# Editing a minibinder against a YlbF family regulator

Our target was a bacterial YlbF family regulator.

Target sequence: METIEKCTEALIQAIQESKEYVRFCQVRDAVRMEPGLRQEINDFRRHVFAVQNAQEPLDMYGEQERLCRDYEEFRKNALVHEFLESELRVCRILQRIMADVAGAVDLDEQEVI

Starting binder: RSRRLRRLVKFLRVMLRAFASSKAVDEILLRVVSGDPEEQRAARREVFRIAEEEDMSPGIYRVIQLQLDDVIEEVRREQ

Folding the sequences together gives this model.
């Protein structure tokens, strides 16, 4: 376990030094300097999730068209766009790392699916 | 039943098992691979509920969302 912990620390450092993470940090800090903007991004994401995954058909009445208009307006903010894009790039790195690690071990999975 | 789909589902299972029982994860996976949009939306709602109940970090939740997207897209492509 000590060796795994040391390698994990080295991997974390490499992620933090990556160009993708450095860029995300720059954009994140810029978003923080705009009053209320970080909360607006959170609110937008929550709203998109609720509309796209609603259980009730009536919740979707007219909401999809309004969501499209709100989304187009929100994305016109260059800082919002860059925040979402730079975050995605970091998340894809994390996704790949986790997939490679899990793929390297044979857990003897049963094919349930 | 492509090799790519099996790998995507395998990883999604590993991630979800850190936060939920084998039974709960299997139910989510069956809904996701069903190819039925309503079942897939129900699976996303359940993952969101688990994320809130288990205090899942935002970074991990976003990676799980990306993995869900990739599995759902691969299911659609195979149909």
């Amino acid at each position: 376990m000590e060796t795994i912990e040391k390698c994990t620390e080295a991997l974390i450092q490499a992620i933090q030094e990556s160009k993708e993470y450095v860029r995300f940090c720059q954009v994140r800090d810029a978003v923080r300097m705009e009053p209320g903007l970080r909360q607006e991004i959170n609110d937008f994401r929550r709203h998109v999730f609720a509309v796209q995954n609603a259980q009730e058909p009536l919740d979707m009445y007219g909401e999809q068209e309004r969501l499209c208009r709100d989304y187009e307006e929100f994305r016109k903010n260059a800082l919002v766009h860059e925040f979402l894009e730079s975050e995605l790039r970091v998340c894809r790195i994390l996704q790949r790392i986790m997939a490679d690690v899990a793929g390297a071990v044979d857990l003897d999975e049963q094919e349930v699916i | 039943r492509s090799r790519r789909l099996r790998r995507l589902v395998k990883f999604l299972r590993v991630m979800l098992r850190a936060f939920a029982s084998s039974k709960a994860v299997d139910e989510i996976l069956l809904r996701v691979v069903s190819g039925d949009p309503e079942e897939q939306r129900a699976a996303r709602r359940e993952v969101f509920r688990i994320a809130e109940e288990e205090d899942m970090s935002p970074g991990i939740y976003r990676v799980i969302q990306l993995q869900l997207d990739d599995v759902i897209e691969e299911v659609r492509r195979e149909q």

Every structure and every change in binding described here was computed, and none was measured.

## p.Gln67Thr

Following p.Gln67Thr, predicted affinity for the target increased over that of the starting design. On binder helix 4, the shorter threonine kept the hydrogen bond that glutamine had made to target Gln95.

The new contacts appeared over on helix 1. Binder Arg7 formed a salt bridge with target Asp100, while binder Lys10 reached the target's Glu109 and the backbone of its Ala102. Perhaps the smaller side chain let the whole binder settle more closely. This mutant became the running best.

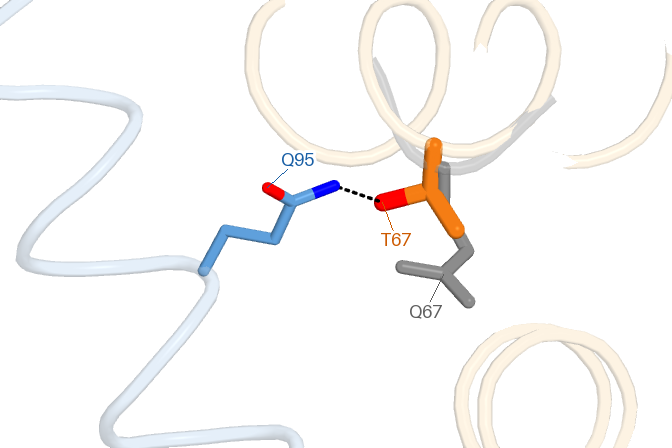
The edit p.Gln67Thr beside target Gln95, with the old side chain in gray, the new one in orange and target residues in blue. Dashes in these pictures mark polar contacts in a single prediction; only those that persist from model to model count as bonds in the text.

## p.Glu52Arg

The binder was next changed by p.Glu52Arg, and predicted binding was impaired. Glu52, on binder helix 3, had formed a salt bridge with target Arg46. Arginine brought a positive charge to a positive neighbor and found no lasting partner. Binder Lys10 also let go of target Ala102 and Glu109. We kept the glutamate.

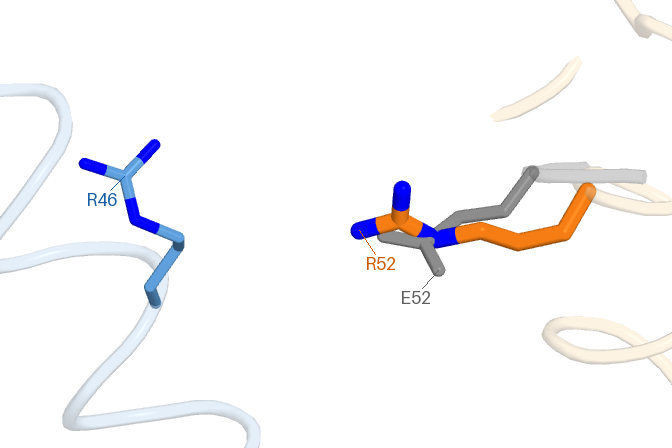
The edit p.Glu52Arg, shown with target Arg46.

## p.Arg7Tyr/p.Phe11Ile

When p.Arg7Tyr/p.Phe11Ile was introduced, the modelled complex was weaker than with the running best. Both positions lie on binder helix 1. Tyr7 rested against target Ala99 but, being uncharged, gave up the salt bridge to Asp100. Ile11 touched target Ala99 alone, where phenylalanine had also covered Met98. Either loss could have mattered, and neither edit was kept.

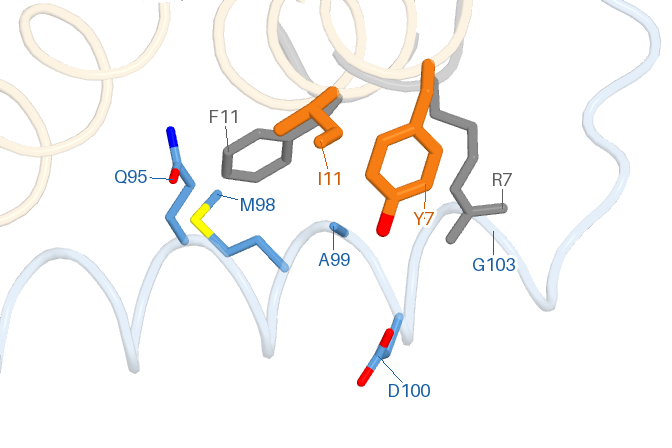
The edits p.Arg7Tyr/p.Phe11Ile, with target Met98, Ala99 and Asp100.

## p.Arg1Met

Upon p.Arg1Met, the complex was predicted to form less readily. At the binder's flexible N-terminus, arginine had lain against target Ile113, which methionine only grazed. Binder Val63 picked up target Met98, but binder Lys10 lost its hydrogen bond to target Ala102, and binder Arg44 left target Phe49. The running best stood.

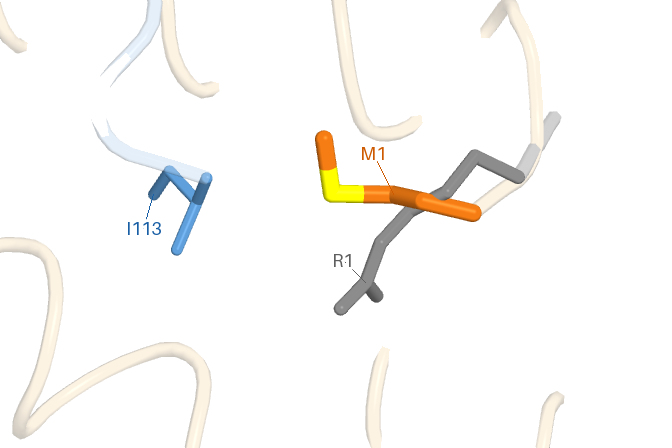
The edit p.Arg1Met near target Ile113.

## p.Glu38Met

For p.Glu38Met, the computed verdict was destabilizing for binding. On binder helix 3, glutamate had just brushed target Gln55. Methionine settled against target Pro57, and binder Arg41 gained hydrogen bonds to the target backbone nearby. Locally, that looked attractive. But binder Lys10 lost target Ala102 and Glu109, so the gain here may have come at the expense of helix 1. We left the edit behind.

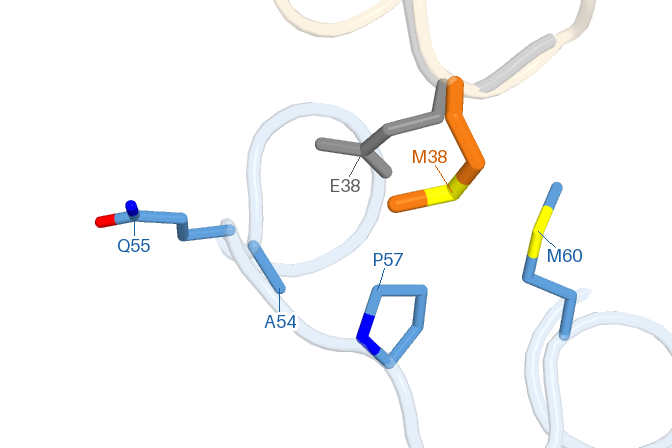
The edit p.Glu38Met, with target Gln55 and Pro57.

## p.Glu52Ala

Predicted affinity following p.Glu52Ala fell sharply relative to the running best. Alanine could not replace the salt bridge to target Arg46, and binder Lys10 again parted from target Glu109. Notice that no repelling charge was added this time. Simply removing the acid was apparently costly, so Glu52 stayed.

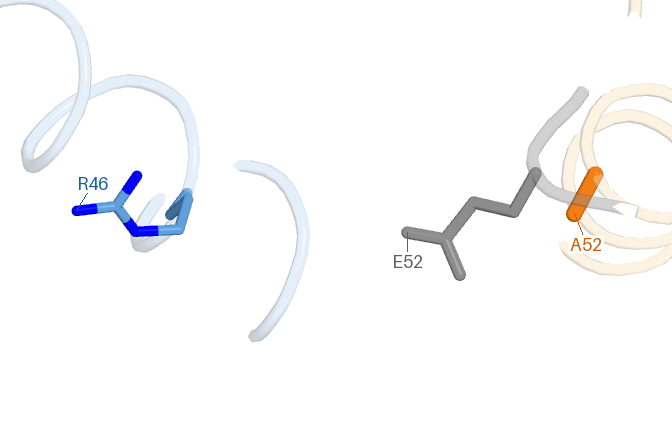
The edit p.Glu52Ala, shown with target Arg46.

## p.Arg41Leu

With p.Arg41Leu came a large impairment in predicted binding. Leucine, on binder helix 3, still lay against target Asn53, as arginine had. However, binder Arg44 lost its own contact with Asn53, and the bridge from binder Lys10 to target Glu109 broke. A purely hydrophobic side chain may suit this polar patch poorly. The edit was dropped.

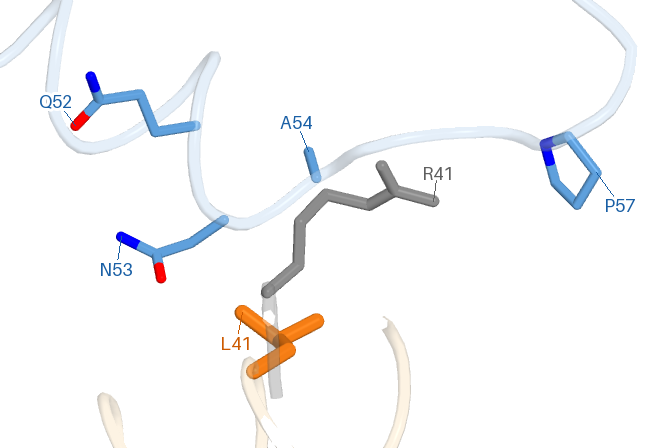
The edit p.Arg41Leu, with target Gln52, Asn53 and Ala54.

## p.Arg1Ala/p.Arg45Asp

When p.Arg1Ala/p.Arg45Asp was introduced, the predicted complex was far weaker, and the binder could not be placed reliably. We therefore knew only the old contacts. Binder Arg1 had touched target Ile113. Binder Arg45, on helix 3, had lain along target Asn53 and Gln55 and bonded to the Asn53 backbone. A short acid could hardly do that job, although the paired edits left the blame unassigned. Both were discarded.

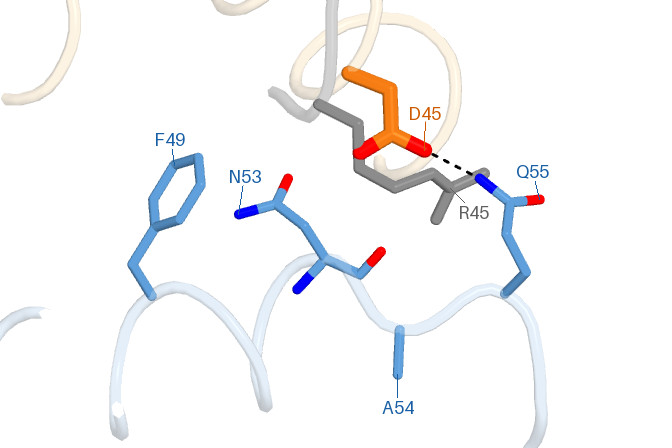
The edit p.Arg45Asp, with target Asn53 and Gln55.

## p.Arg7Gln/p.Arg62Lys

Upon p.Arg7Gln/p.Arg62Lys, the modelled complex formed much less readily. Neutral Gln7 lost the salt bridge to target Asp100. On binder helix 4, Lys62 preserved the bridge to target Glu87 and touched Cys91, while still sitting near the like charge of target Arg45. Binder Lys10 also lost backbone hydrogen bonds to the target. The visible damage centered on helix 1, but that did not clear Lys62, and we kept both arginines.

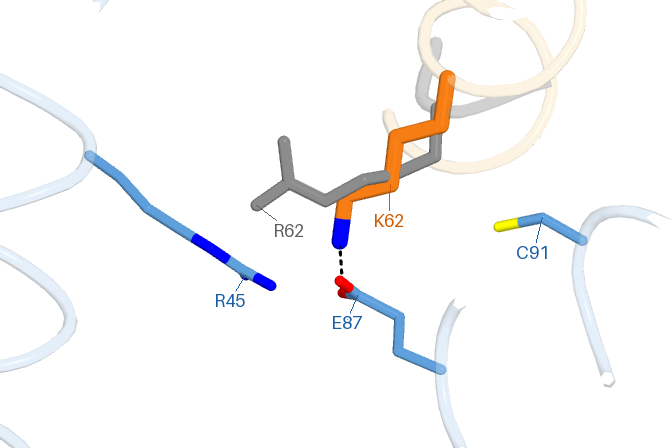
The edit p.Arg62Lys, with target Arg45, Glu87 and Cys91.

## p.Arg41Ser

The predicted verdict on p.Arg41Ser was strongly destabilizing for binding. Where arginine had leaned on target Asn53, little serine scarcely reached it or Gln52. The binder's Arg7 and Lys10 salt bridges disappeared too. Taken with leucine, this suggested that the position needed both length and polarity. Arg41 remained.

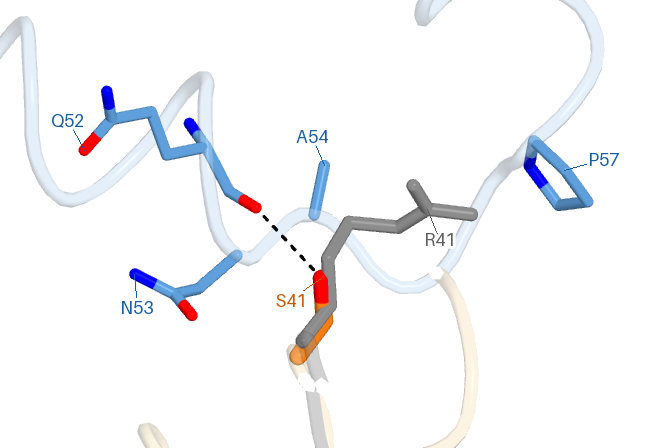
The edit p.Arg41Ser, with target Gln52 and Asn53.

## p.Phe11Tyr/p.Gln65Val

Following p.Phe11Tyr/p.Gln65Val, computed affinity decreased greatly. Tyr11 kept target Ala99 but lost Met98, and its hydroxyl may have been unwelcome on that nonpolar surface. On binder helix 4, Val65 gave up glutamine's faint contact with target Phe49. The binder's Arg7 and Lys10 salt bridges broke as well. We could not separate the two edits and kept neither.

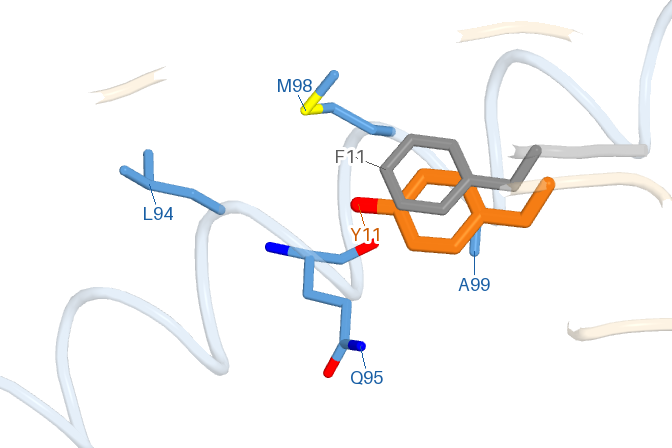
The edit p.Phe11Tyr, with target Met98 and Ala99.

## p.Glu52Asn

Changing the binder by p.Glu52Asn severely impaired predicted binding. Asparagine is polar, but it is shorter than glutamate and uncharged, and it made no stable contact with target Arg46. The binder's helix 1 also lost contacts with target Asp100, Ala102 and Glu109. Polarity alone did not seem to replace the negative charge, so the running best was unchanged.

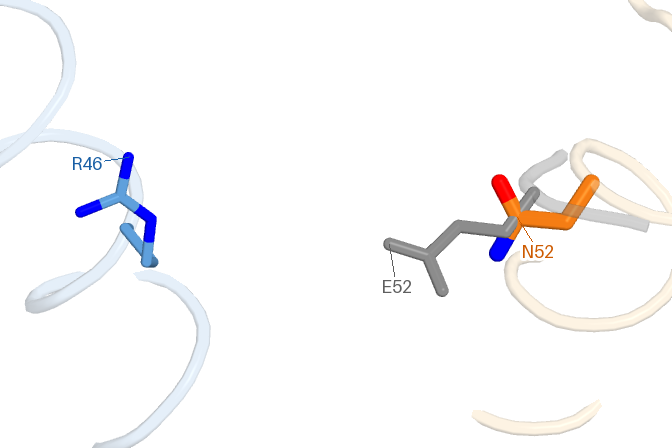
The edit p.Glu52Asn, shown with target Arg46.

## p.Arg44Trp

When p.Arg44Trp was introduced, the modelled complex was much weaker. Arg44, on binder helix 3, had nestled against target Phe49 and Asn53. You might expect tryptophan to enjoy an aromatic neighbor, yet it hardly met either residue. Its rigid ring probably could not follow the path of the flexible arginine. It was not carried forward.

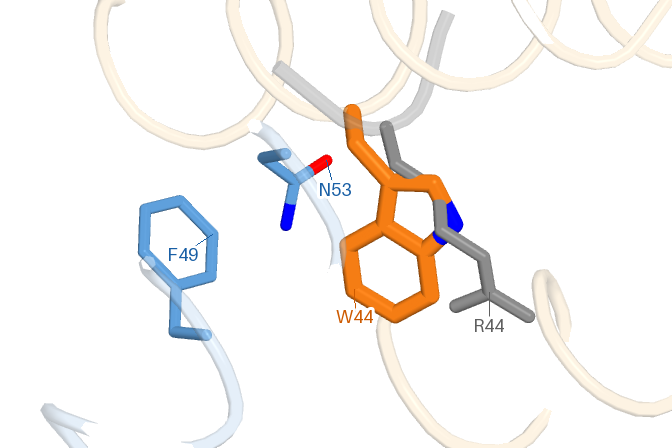
The edit p.Arg44Trp, with target Phe49 and Asn53.

## p.Arg1His/p.Phe11Leu

Upon p.Arg1His/p.Phe11Leu, the complex was predicted to form more readily. Binder His1 still touched target Ile113, and binder Leu11 still covered target Met98 and Ala99, so the contacts alone did not explain the gain. Leucine did retain Met98, which isoleucine and tyrosine had lost, but none of those was tested alone. Both edits joined p.Gln67Thr in the new running best.

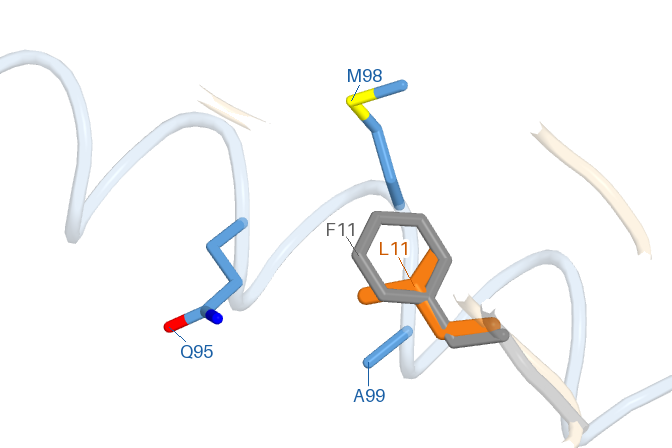
The edit p.Phe11Leu, with target Met98 and Ala99.

## p.Arg44Trp on the updated binder

On this background, p.Arg44Trp was predicted to destabilize binding. Tryptophan now held the contact that arginine made with target Asn53, but the binder's neighboring Arg45 lost its packing against that residue. Again the bulky ring seemed an awkward fit, and Arg44 stayed.

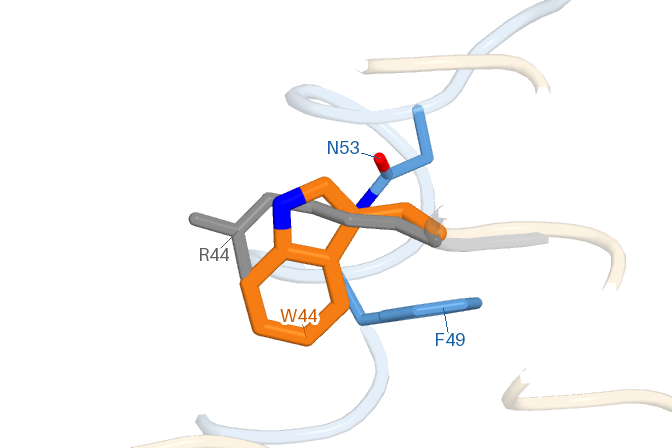
The edit p.Arg44Trp on the updated binder, with target Phe49 and Asn53.

## p.Val33Met/p.Thr67Arg

Predicted affinity following p.Val33Met/p.Thr67Arg dropped far below that of the running best, and no trustworthy bound arrangement emerged. Val33, on binder helix 2, had packed against target Ile113, and binder Thr67 had bonded to target Gln95. Both replacements were longer, so crowding at either site was plausible, though we could not see it. Neither was kept.

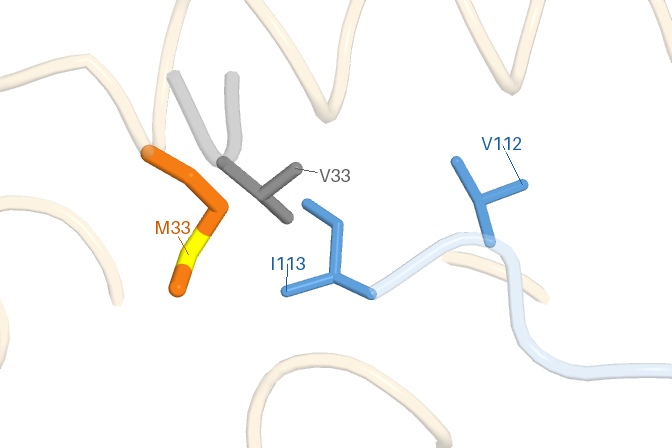
The edit p.Val33Met, with target Val112 and Ile113.

## p.Leu5Asn/p.Gly59Val

The binder was then changed by p.Leu5Asn/p.Gly59Val, and predicted binding was enhanced. On helix 1, Asn5 abandoned leucine's contact with target Ile113. On helix 4, Val59 just grazed target Leu94, where glycine had made no lasting contact.

The bridge from binder Glu52 to target Arg46, absent from the previous running best's model, returned. On the other hand, binder His1 left target Ile113, and binder Arg4 approached the like charge of target Arg92. Replacing glycine may have steadied the helix, but these mixed changes gave no clear explanation. Both edits entered the running best.

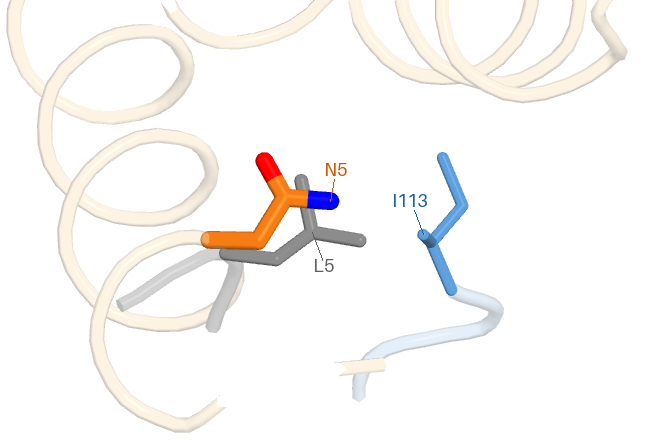
The edit p.Leu5Asn near target Ile113.

## p.Arg41Gln

When p.Arg41Gln was introduced, the predicted complex was weaker. Glutamine traded arginine's packing on target Asn53 for a hydrogen bond to the backbone of Gln52. Meanwhile, binder Arg44 lost target Phe49, and binder Glu52 lost target Arg46. Even a fairly long polar residue apparently could not support helix 3 as arginine did, so we kept Arg41.

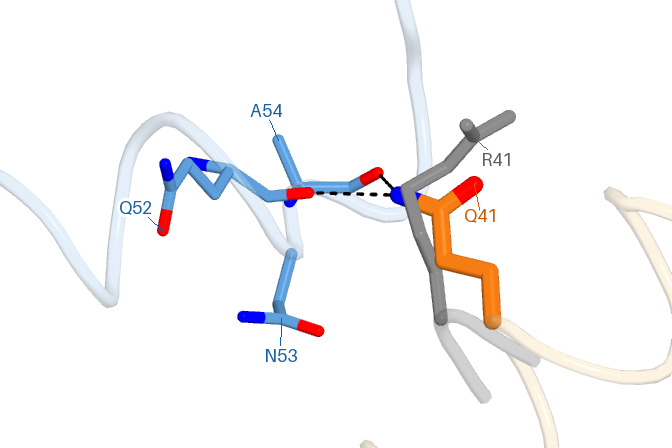
The edit p.Arg41Gln, with target Gln52 and Asn53.

## p.Ser22Ala/p.Ile60Met

Upon p.Ser22Ala/p.Ile60Met, the modelled complex formed about as readily as before. Position 22, on binder helix 2, had no persistent target contact as serine or alanine. Position 60, on helix 4, only skimmed target Met98 with either side chain. Both seemed peripheral, and the running best stayed as it was.

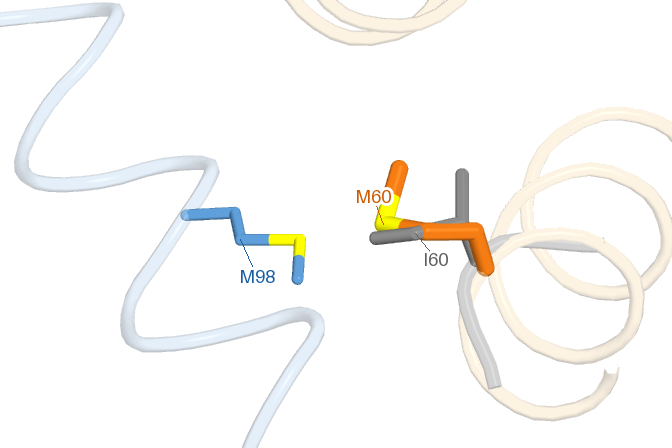
The edit p.Ile60Met near target Met98.

## The final design and what this target wants

The best design overall carried p.Arg1His/p.Leu5Asn/p.Phe11Leu/p.Gly59Val/p.Gln67Thr. It was predicted to bind far better than the start, with a confidently modelled interface.

Final binder: HSRRNRRLVKLLRVMLRAFASSKAVDEILLRVVSGDPEEQRAARREVFRIAEEEDMSPVIYRVIQLTLDDVIEEVRREQ

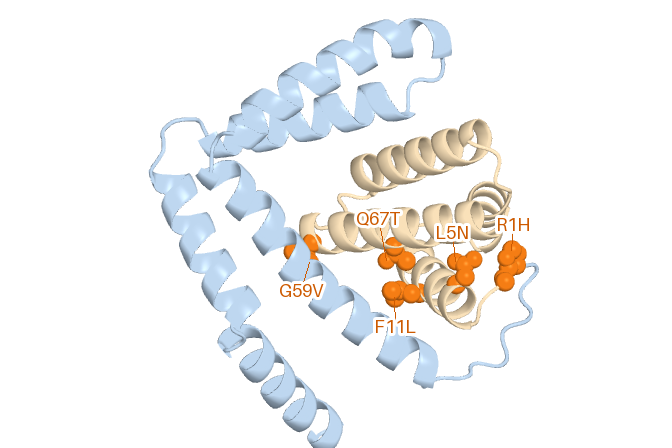
The whole final complex, with the target in pale blue, the binder in pale orange and side chains that differ from the start as orange spheres.

So what did the predictions favor? On binder helix 3, they favored an acid at 52 facing target Arg46, and long, flexible arginines at 41 and 44 against target Asn53. Binder Arg45 and Phe48 completed that patch, with Phe48 on target Phe49.

On helix 1, they favored positive residues at 7 and 10 for target Asp100 and Glu109, and a nonpolar residue at 11 covering target Met98 and Ala99. On helix 4, they favored a compact hydrogen-bonding threonine at 67 for target Gln95.

Other contacts were retained without being tested alone. Binder Arg62 and Asp70 paired with target Glu87 and Arg92, binder Val63 and Leu66 lay along the target helix from Leu88 to Gln95, and binder Leu30 and Val33 held the target's hydrophobic tail.

The predictions argued against removing the acid at 52, replacing Arg41 or putting tryptophan at 44. They also warned against judging an edit by its local contacts, since many weaker mutants loosened binder Lys10's hold on the target from some distance away.